An acidic surface with a small greasy patch beside it poses a double problem: a binder has to cover the hydrophobic side chains while finding partners for the carboxylates it takes out of water. The surface here belongs to bacterial Ribonuclease 3, an enzyme that cuts double-stranded RNA, and the binder is a nanobody. All structures and binding changes below are a computational model's assessment of predicted interfaces, and none is measured.

Target sequence: MSSQEGVYIQLLVQEEKNVLNAISFLKLPGCIGKDTLFVALVHKSYAYENSGENRKLISNERLEFLGDAVLELVISEFLFNNYDLTEGEMSKARAVIGSETILSKVAQNIGLNNFLFLGKGEEMQGGRKKSSILSDALEALFAAIYLCCGYEKVKEYIINNMKEYIEDAVEGNLFLDYKTKLQEITQDYAKKLPEYILLNVSGPPHSRKYKVAVKLEDKILGIGEGFSKKFAEQLAAKAACEKIIEDKKEGKERNFKNGQSKKD

Starting nanobody: QVKLEESGGGLVQAGGSLRLSCAASGSTRGGYRLGWFRQAPGKEREFVADIRWLSRTTYYADSVKGRFTIYRDNYKNTVYLQMNSLKPEDTAVYYCNAFNRYRGEEYWGQGTQVTVSS

In silico complex, binder last:
Amino acid sequence: MSSQEGVYIQLLVQEEKNVLNAISFLKLPGCIGKDTLFVALVHKSYAYENSGENRKLISNERLEFLGDAVLELVISEFLFNNYDLTEGEMSKARAVIGSETILSKVAQNIGLNNFLFLGKGEEMQGGRKKSSILSDALEALFAAIYLCCGYEKVKEYIINNMKEYIEDAVEGNLFLDYKTKLQEITQDYAKKLPEYILLNVSGPPHSRKYKVAVKLEDKILGIGEGFSKKFAEQLAAKAACEKIIEDKKEGKERNFKNGQSKKD
Amino acid sequence: QVKLEESGGGLVQAGGSLRLSCAASGSTRGGYRLGWFRQAPGKEREFVADIRWLSRTTYYADSVKGRFTIYRDNYKNTVYLQMNSLKPEDTAVYYCNAFNRYRGEEYWGQGTQVTVSS
């Protein structure tokens, strides 16, 4: 039921059937409301195509907004209570856990994608697999659980379904994908792919430390070190991304100081 | 500061079963993998199994897969190793291990003897 208009919205038979199936399949708490869950599952493309004079649908956008805050609170509280981390470390872990990449993976893992209401055009374009659509829907789902069931229930749901990603983030095994970001940057300005080189492996067998460089055409762009090769590669890519960004800024400042900039 | 105390070792005939326990005390919540290594006479210490704190994801050495099960009780802060279908090759001192990858911290128990007779 939409609170914005005071208009009573009834679910179509097929919509209600899908919502009821979602409750069971997604293992949602029994306190979940069918109307609120329906809104969480409605992408704007579906709302647009299926609204008219006799029916006005609301998309999940407002629920997504609320769900982002709910997720941030749950994760912040969980890290604060359960880990010996500094504020900076907690901020980094929270950002990774709440990223579009991770939320879309969680959405797929629980099967949320199967229950989304998408417009025909969006469906044909593969919208059911789009990370942004999945991420937004998951946050909307969290908001629906929060509104219908309260904080403790949504906290339980979030933690139970995100455990591995929380642990990976805290252990430094999960990062925003800097390797992909670097590839996009180097492809854009140099039309080349970065290459990762293992420089050193040290330490005992169950606690090996890997040192990795990333280079482009024999130039080292960054170096990273960590307790797995993948982790070290991500850190090398991160360093490379940061170096490229800083070099662009210094180039712009030198151009401005050495002569009149066209922009300012 | 993490302290680990193992128990449950002993003598058992081949094909038998044993359950090892390791009680952890101190700051073992969050970030510590708990697990087991073993060392046979004259051999190097080898990985057996471990389990994550939150997700409880488990990992096993190939030599024990399907025979050994690791699990934990968060209330007791205790990790268990259920060892079934024991072979004489499983004879070793079994060590409980706690490892925090983020901080690079590692702790060991004193070990418990497991002997599997033919």

Numbering is sequential along each chain and follows no antibody scheme. The starting design is the first reference. In its CDR2 loop, Trp53 and Leu54 cover target Phe78, while Arg52 forms salt bridges with target Glu167, Asp168 and Glu171. Arg33 in CDR1 also pairs with Glu171, and CDR3 reaches toward target Asp84 and Glu89.

## Variant 1

With Gly31Asn + Arg101Val, predicted affinity is lower. In the reference, Gly31 of CDR1 only grazes target Tyr83 and Glu171, and Arg101 of CDR3 hydrogen-bonds to target Asn173. Valine cannot make that bond, and asparagine adds bulk where there was no side chain. The model finds no reliable pose, however, so neither change can be identified as the cause.

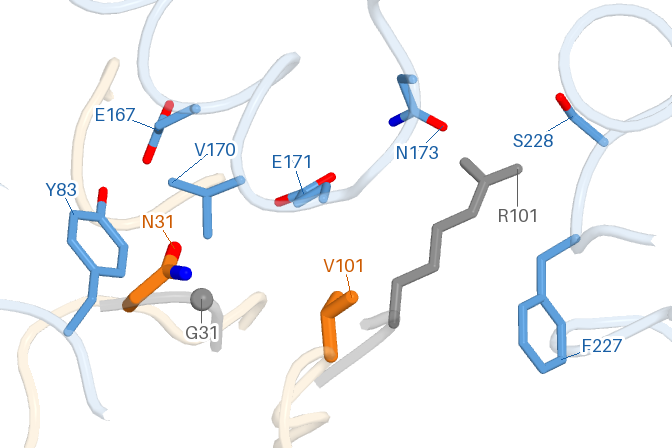
Overlay of Gly31Asn + Arg101Val near target Tyr83, Glu171 and Asn173, with old side chains gray, new ones orange and target residues blue. These views use one predicted model apiece and draw its polar contacts as dashes; the text goes by what most predictions agree on, which may be fewer bonds.

## Variant 2

Arg29Thr + Gly30Val + Ser55Leu is inferior by the score, and its placement is uncertain. Arg29 in CDR1 of the reference hydrogen-bonds to the backbone of target Asn81, and Gly30 sits lightly against target Asn82 and Tyr83. Ser55 in CDR2 bonds to target Glu167 through both backbone and side chain. Leucine has no hydroxyl to offer that glutamate, which may contribute, as may the stiffening of CDR1 by branched residues.

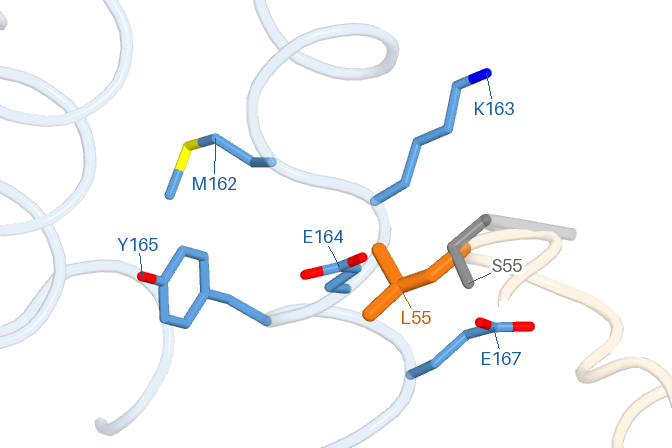
Overlay of Ser55Leu near target Lys163, Glu164 and Glu167.

## Variant 3

Gly31Val + Arg52His is predicted to diminish binding. No dependable pose emerges. Gly31 has little contact to lose, whereas Arg52 engages the acidic cluster of target Glu167, Asp168 and Glu171. Histidine is shorter and mostly neutral, so lost charge pairing is a plausible explanation, though the valine may also matter.

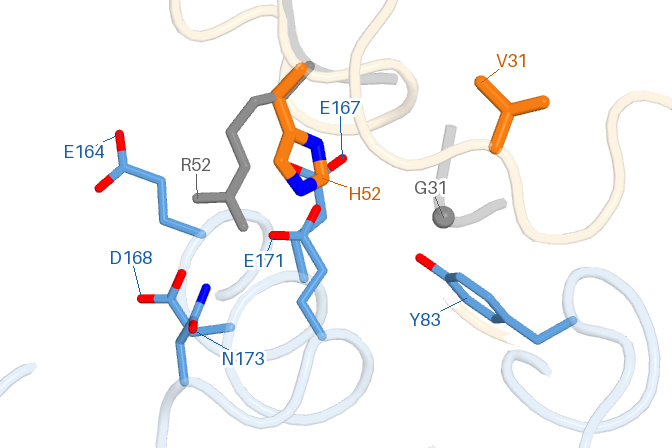
Overlay of Gly31Val + Arg52His near target Tyr83, Glu167, Asp168 and Glu171.

## Variant 4

Predicted binding is reduced by Thr57Lys + Arg103His + Glu106Thr, which the model cannot dock with confidence. In the reference, Thr57 of CDR2 merely brushes target Glu164, and Glu106 of CDR3 has no lasting contact. Arg103, also in CDR3, holds target Asp84 by a salt bridge and a hydrogen bond to its backbone. Histidine is probably a poor replacement for that reach and charge.

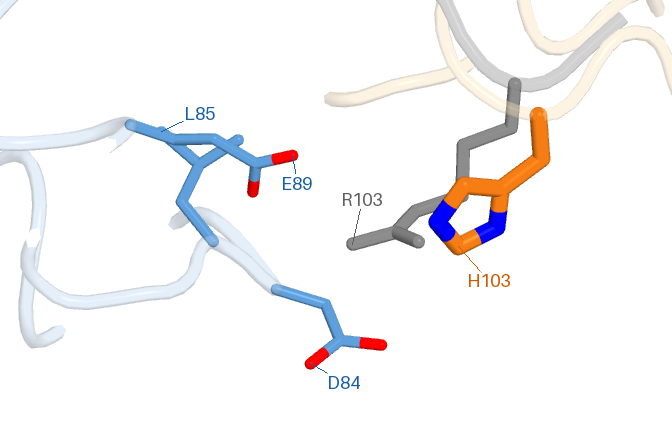
Overlay of Arg103His near target Asp84, Leu85 and Glu89.

## Variant 5

For Arg52Tyr + Leu54Ser + Phe99Lys, predicted affinity is lower, with no settled binding mode. Tyrosine removes the charge facing the target's acidic cluster. Serine removes most of the side chain that rests against target Phe78, Lys163, Ile166 and Glu167. Phe99 in CDR3 has no steady contact in the reference, so the CDR2 changes are the likelier causes.

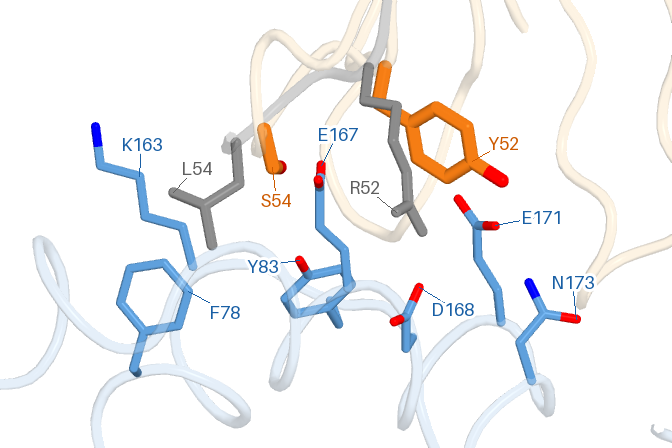
Overlay of Arg52Tyr + Leu54Ser near target Phe78, Lys163, Glu167, Asp168 and Glu171.

## Variant 6

The CDR3 variant Phe99Leu + Tyr102Leu + Arg103Phe is inferior by the score. Phe99 is not holding the target, but Tyr102 lies against target Leu85, Glu89 and Glu171 and hydrogen-bonds to Glu89, while Arg103 pairs with target Asp84. The variant gives no trustworthy pose. Presumably these purely hydrophobic side chains leave the nearby carboxylates without partners.

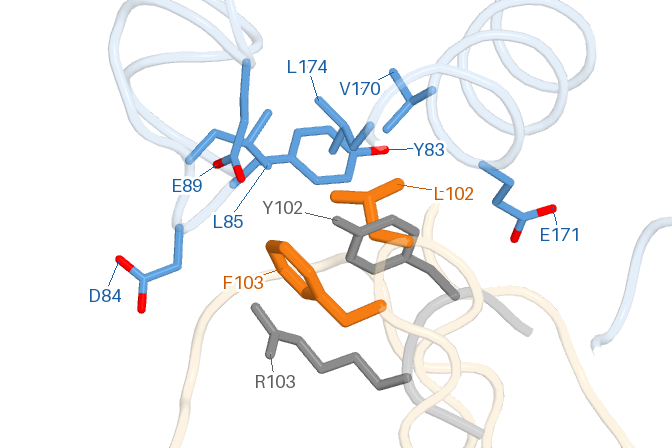
Tyr102Leu + Arg103Phe near target Asp84, Leu85, Glu89 and Glu171.

## Variant 7

Gly30Pro + Arg33Lys + Tyr102Phe reduces predicted binding and leaves the pose unresolved. Proline restricts the CDR1 backbone beside target Asn82. Lysine keeps the charge that pairs with target Glu171 but has less reach than arginine, and phenylalanine lacks the hydroxyl that bonds to target Glu89. Any of these could be responsible.

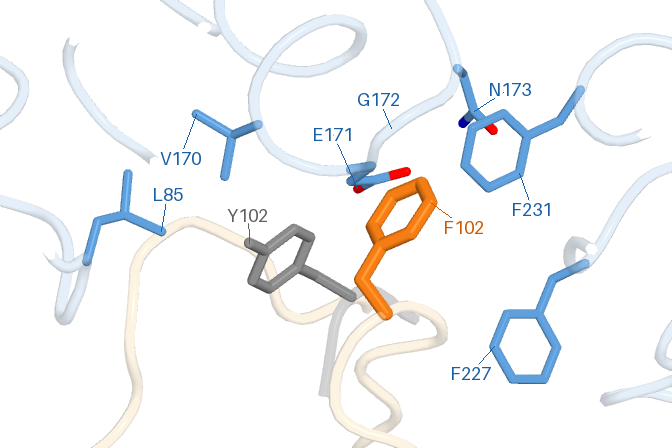
Overlay of Tyr102Phe near target Leu85, Val170 and Glu171.

## Variant 8

With Ser55Thr + Glu105Leu, predicted affinity is higher. Thr55 keeps serine's backbone and side-chain hydrogen bonds to target Glu167 and adds packing against target Lys163 and Glu164. Threonine seems to suit this spot because it supplies an extra methyl group while retaining the hydroxyl.

Position 105 in CDR3 has no steady contact before or after, although removing a negative charge could help near an acidic surface. The pose also shifts, so the gain cannot be assigned to one substitution. This variant becomes the reference.

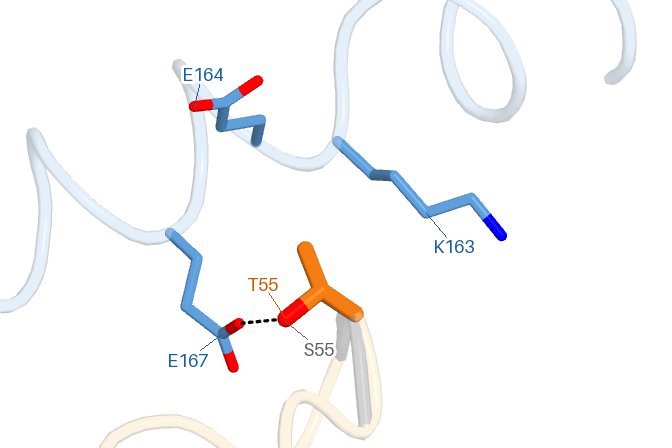
Overlay of Ser55Thr near target Lys163, Glu164 and Glu167.

## Variant 9

Gly30Pro + Leu54Val + Tyr102Phe is far inferior by the score, without a credible pose. In the shifted reference, Gly30 makes a backbone-to-backbone hydrogen bond with target Asn82, which proline could disrupt through its rigid ring and missing amide hydrogen. Valine shortens the side chain reaching target Phe78 and Ile166. Tyr102 now lies against target Glu89, Val170, Glu171 and Gly172 without a hydrogen bond, so loss of its hydroxyl is a less obvious explanation.

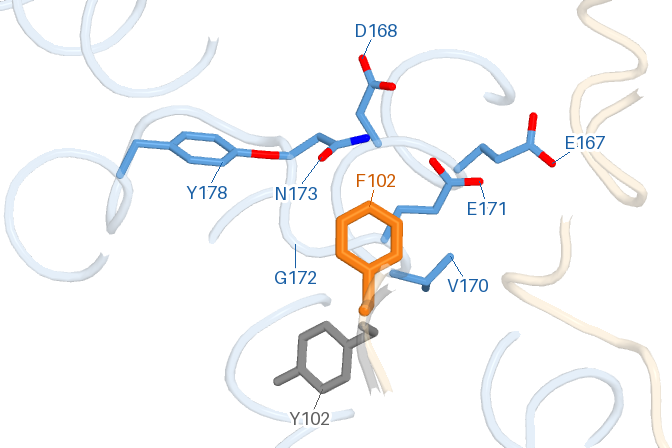
Overlay of Tyr102Phe near target Val170, Glu171 and Gly172.

## Variant 10

Arg101Val + Tyr102Arg is predicted to boost binding greatly. Where tyrosine only made packing contacts, Arg102 forms a salt bridge with target Glu89 and hydrogen-bonds to the backbone of target Ala169 and Val170, while lying against Leu85, Glu89 and Glu171. Those backbone groups sit near the end of a helix, where free carbonyls are natural partners for a guanidinium group.

Val101 trades the hydrogen bond to target Asn173 for packing on Glu171, and Thr55 gains packing on target Glu167. The new arginine looks like the main contributor, but it is never tested alone. Both substitutions enter the reference.

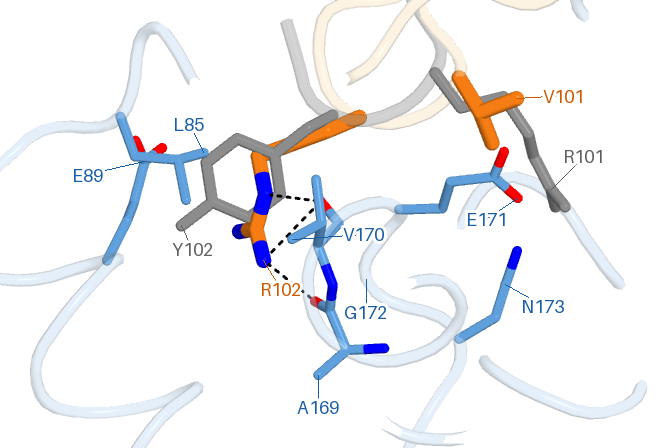
Overlay of Arg101Val + Tyr102Arg near target Glu89, Ala169, Val170 and Glu171.

## Variant 11

Predicted binding is improved by Gly31Asn + Arg56Gln + Gly104Asp. Asn31 turns a glancing contact into packing on target Tyr83 and Asp84, with a hydrogen bond to the Asp84 backbone. In CDR3, Gly104 had only brushed target Phe227, whereas Asp104 forms a salt bridge with Lys252 on a basic stretch of the target. Position 56 in CDR2 has no steady contact with either side chain.

The pose shifts, bringing framework residues Phe37, Glu44 and Arg45 against target Glu253, Lys257 and Phe256, respectively. Meanwhile, Phe99 loses a contact with target Ser207, and Arg103 loses its bond to the Asp84 backbone. This variant becomes the reference. It contains both substitutions from variant 1, which suggests that their effect depends on the surrounding sequence.

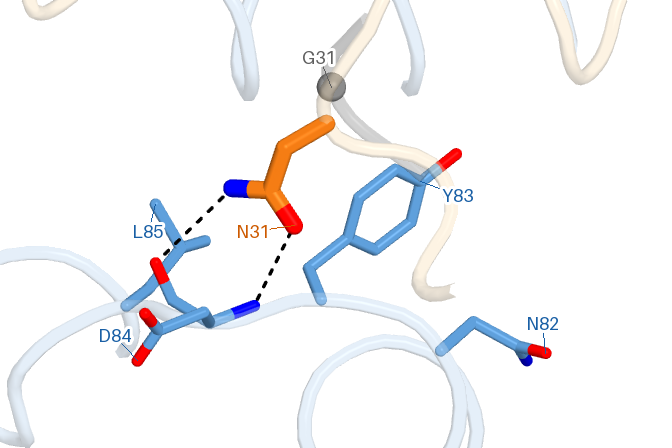
Overlay of Gly31Asn near target Asn82, Tyr83 and Asp84.

## Variant 12

With Asn31Arg + Leu105Lys, predicted affinity is much lower. Arg31 lies against target Asn82 and Tyr83 but lacks asparagine's bond to the Asp84 backbone, and Lys105 loses leucine's faint contact with target Lys252. The pose moves, costing Arg29 its bond to the target Tyr83 backbone and separating Phe37 and Glu44 from target Glu253 and Lys257. Arginine may be too long for position 31, and Lys252 may repel the new lysine.

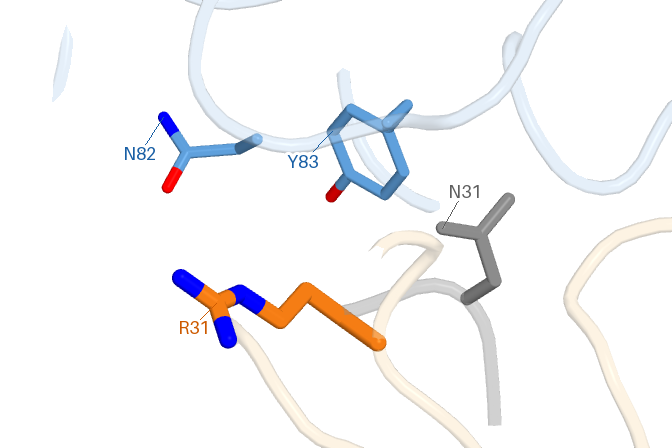
Overlay of Asn31Arg near target Asn82 and Tyr83.

## Variant 13

Thr55Ile + Leu105Asp sharply reduces predicted binding, and the model cannot place the nanobody reliably. Isoleucine keeps threonine's branching but lacks the hydroxyl that bonds to target Glu167. Together with Ser55Leu, this suggests that hydrophobic bulk alone does not suit position 55. Aspartate at 105 might be expected to favor the nearby target Lys252, but any such benefit is hidden in this pairing.

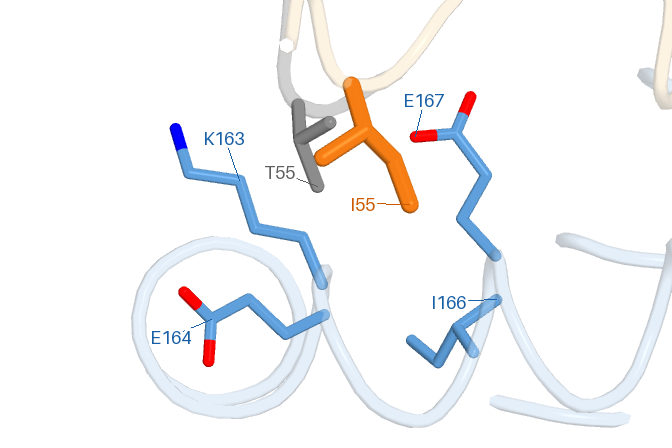
Overlay of Thr55Ile near target Lys163, Glu164 and Glu167.

## Variant 14

Asn31Ser + Arg103Ser is inferior by the score. Ser31 keeps the hydrogen bond to the target Asp84 backbone but loses the packing on Tyr83 and Asp84. Arg103 pairs with target Glu89 in the reference, and serine makes no steady contact in its place. As the pose shifts, Arg29 also loses its hold on target Asn82 and Tyr83. Both serines seem too small to replace what they remove.

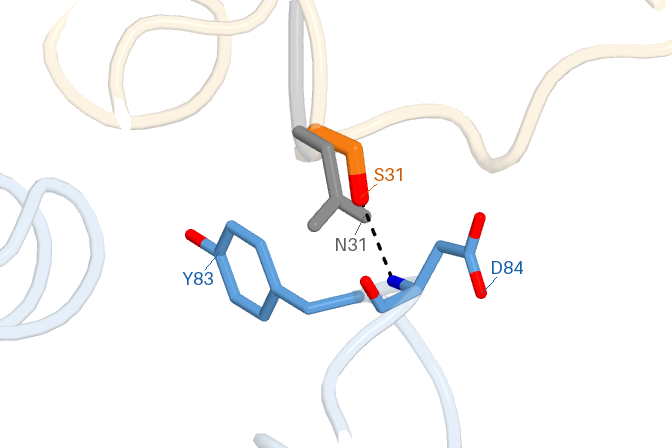
Overlay of Asn31Ser near target Tyr83 and Asp84.

## Variant 15

Trp53Arg + Leu54Gln + Leu105His is predicted to diminish binding greatly. No convincing pose remains. In the reference, Trp53 covers target Phe78, Asn82 and Tyr83, and Leu54 adjoins it on Phe78 and Ile166. Polar replacements probably leave this hydrophobic patch poorly covered. Leu105 has only a marginal contact with target Lys252 to lose.

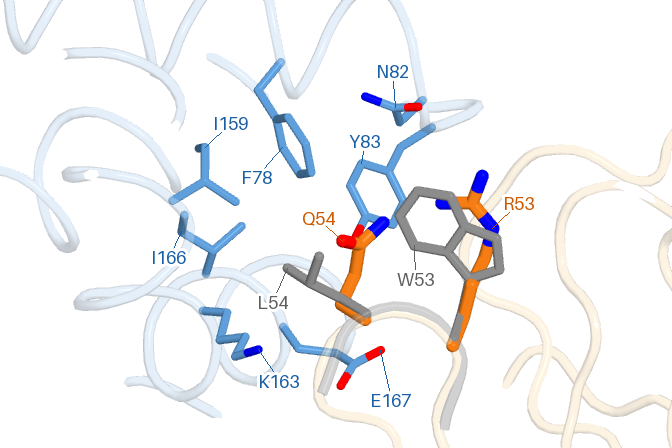
Overlay of Trp53Arg + Leu54Gln near target Phe78, Tyr83 and Ile166.

## Variant 16

For Leu54His + Thr55Arg + Arg102Ser, predicted affinity is far lower and the pose is indeterminate. Histidine puts a polar ring by target Phe78 and Ile166, and arginine replaces the compact hydroxyl-bearing side chain at target Glu167. Serine cannot span the gap between target Glu89 and the Ala169 and Val170 backbone. With all of these anchors changed together, their shares of the loss are unknown.

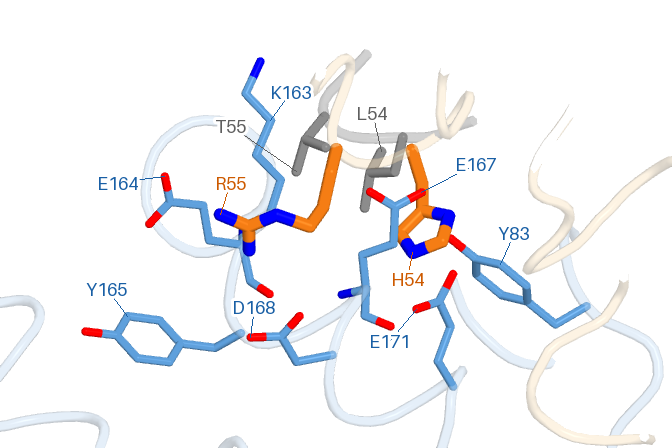
Overlay of Leu54His + Thr55Arg near target Lys163, Glu164 and Glu167.

## What the target wants

The best design is variant 11, which carries Gly31Asn + Ser55Thr + Arg56Gln + Arg101Val + Tyr102Arg + Gly104Asp + Glu105Leu. Its predicted affinity is far higher than that of the starting nanobody, and its interface is modelled with confidence.

Final nanobody: QVKLEESGGGLVQAGGSLRLSCAASGSTRGNYRLGWFRQAPGKEREFVADIRWLTQTTYYADSVKGRFTIYRDNYKNTVYLQMNSLKPEDTAVYYCNAFNVRRDLEYWGQGTQVTVSS

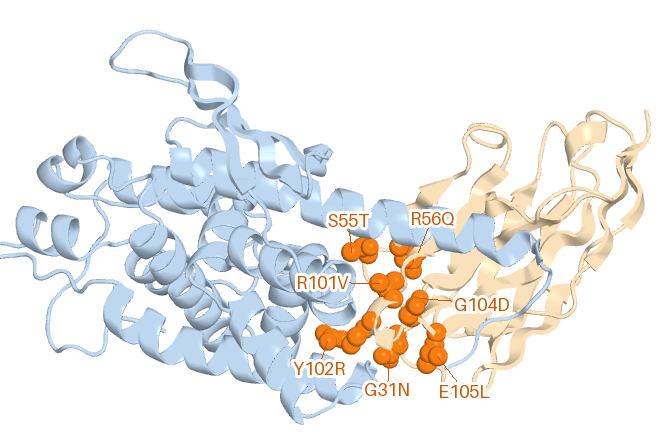
The whole final complex, with the target pale blue, the binder pale orange and side chains that differ from the start as orange spheres.

The predictions favor large hydrophobic side chains at binder positions 53 and 54 over target Phe78, Tyr83 and Ile166, with a small hydroxyl-bearing residue, preferably threonine, at 55 beside target Glu167. Around this core they favor arginines with specific partners: Arg52 at target Glu167, Asp168 and Glu171, Arg33 at Glu171 (despite its closeness to target Lys249), and Arg102 and Arg103 at Glu89. Valine at 101 can pack on Glu171.

At the edges, the favored design uses Arg29, Gly30 and Asn31 to hydrogen-bond to the target backbone from Asn82 to Asp84. It meets the target's basic helix with acids, Asp104 at Lys252 and Glu44 at Lys257, while framework Arg45 and Trp108 pack on target Phe256.

The predictions disfavor variants that shrink the 53–54 pair or make it polar, drop the hydroxyl at 55, put proline or valine at 30, or remove an arginine paired with a carboxylate. Adding positive charge without a partner also shows no benefit. Because every variant combines substitutions, these preferences remain inferences about individual positions.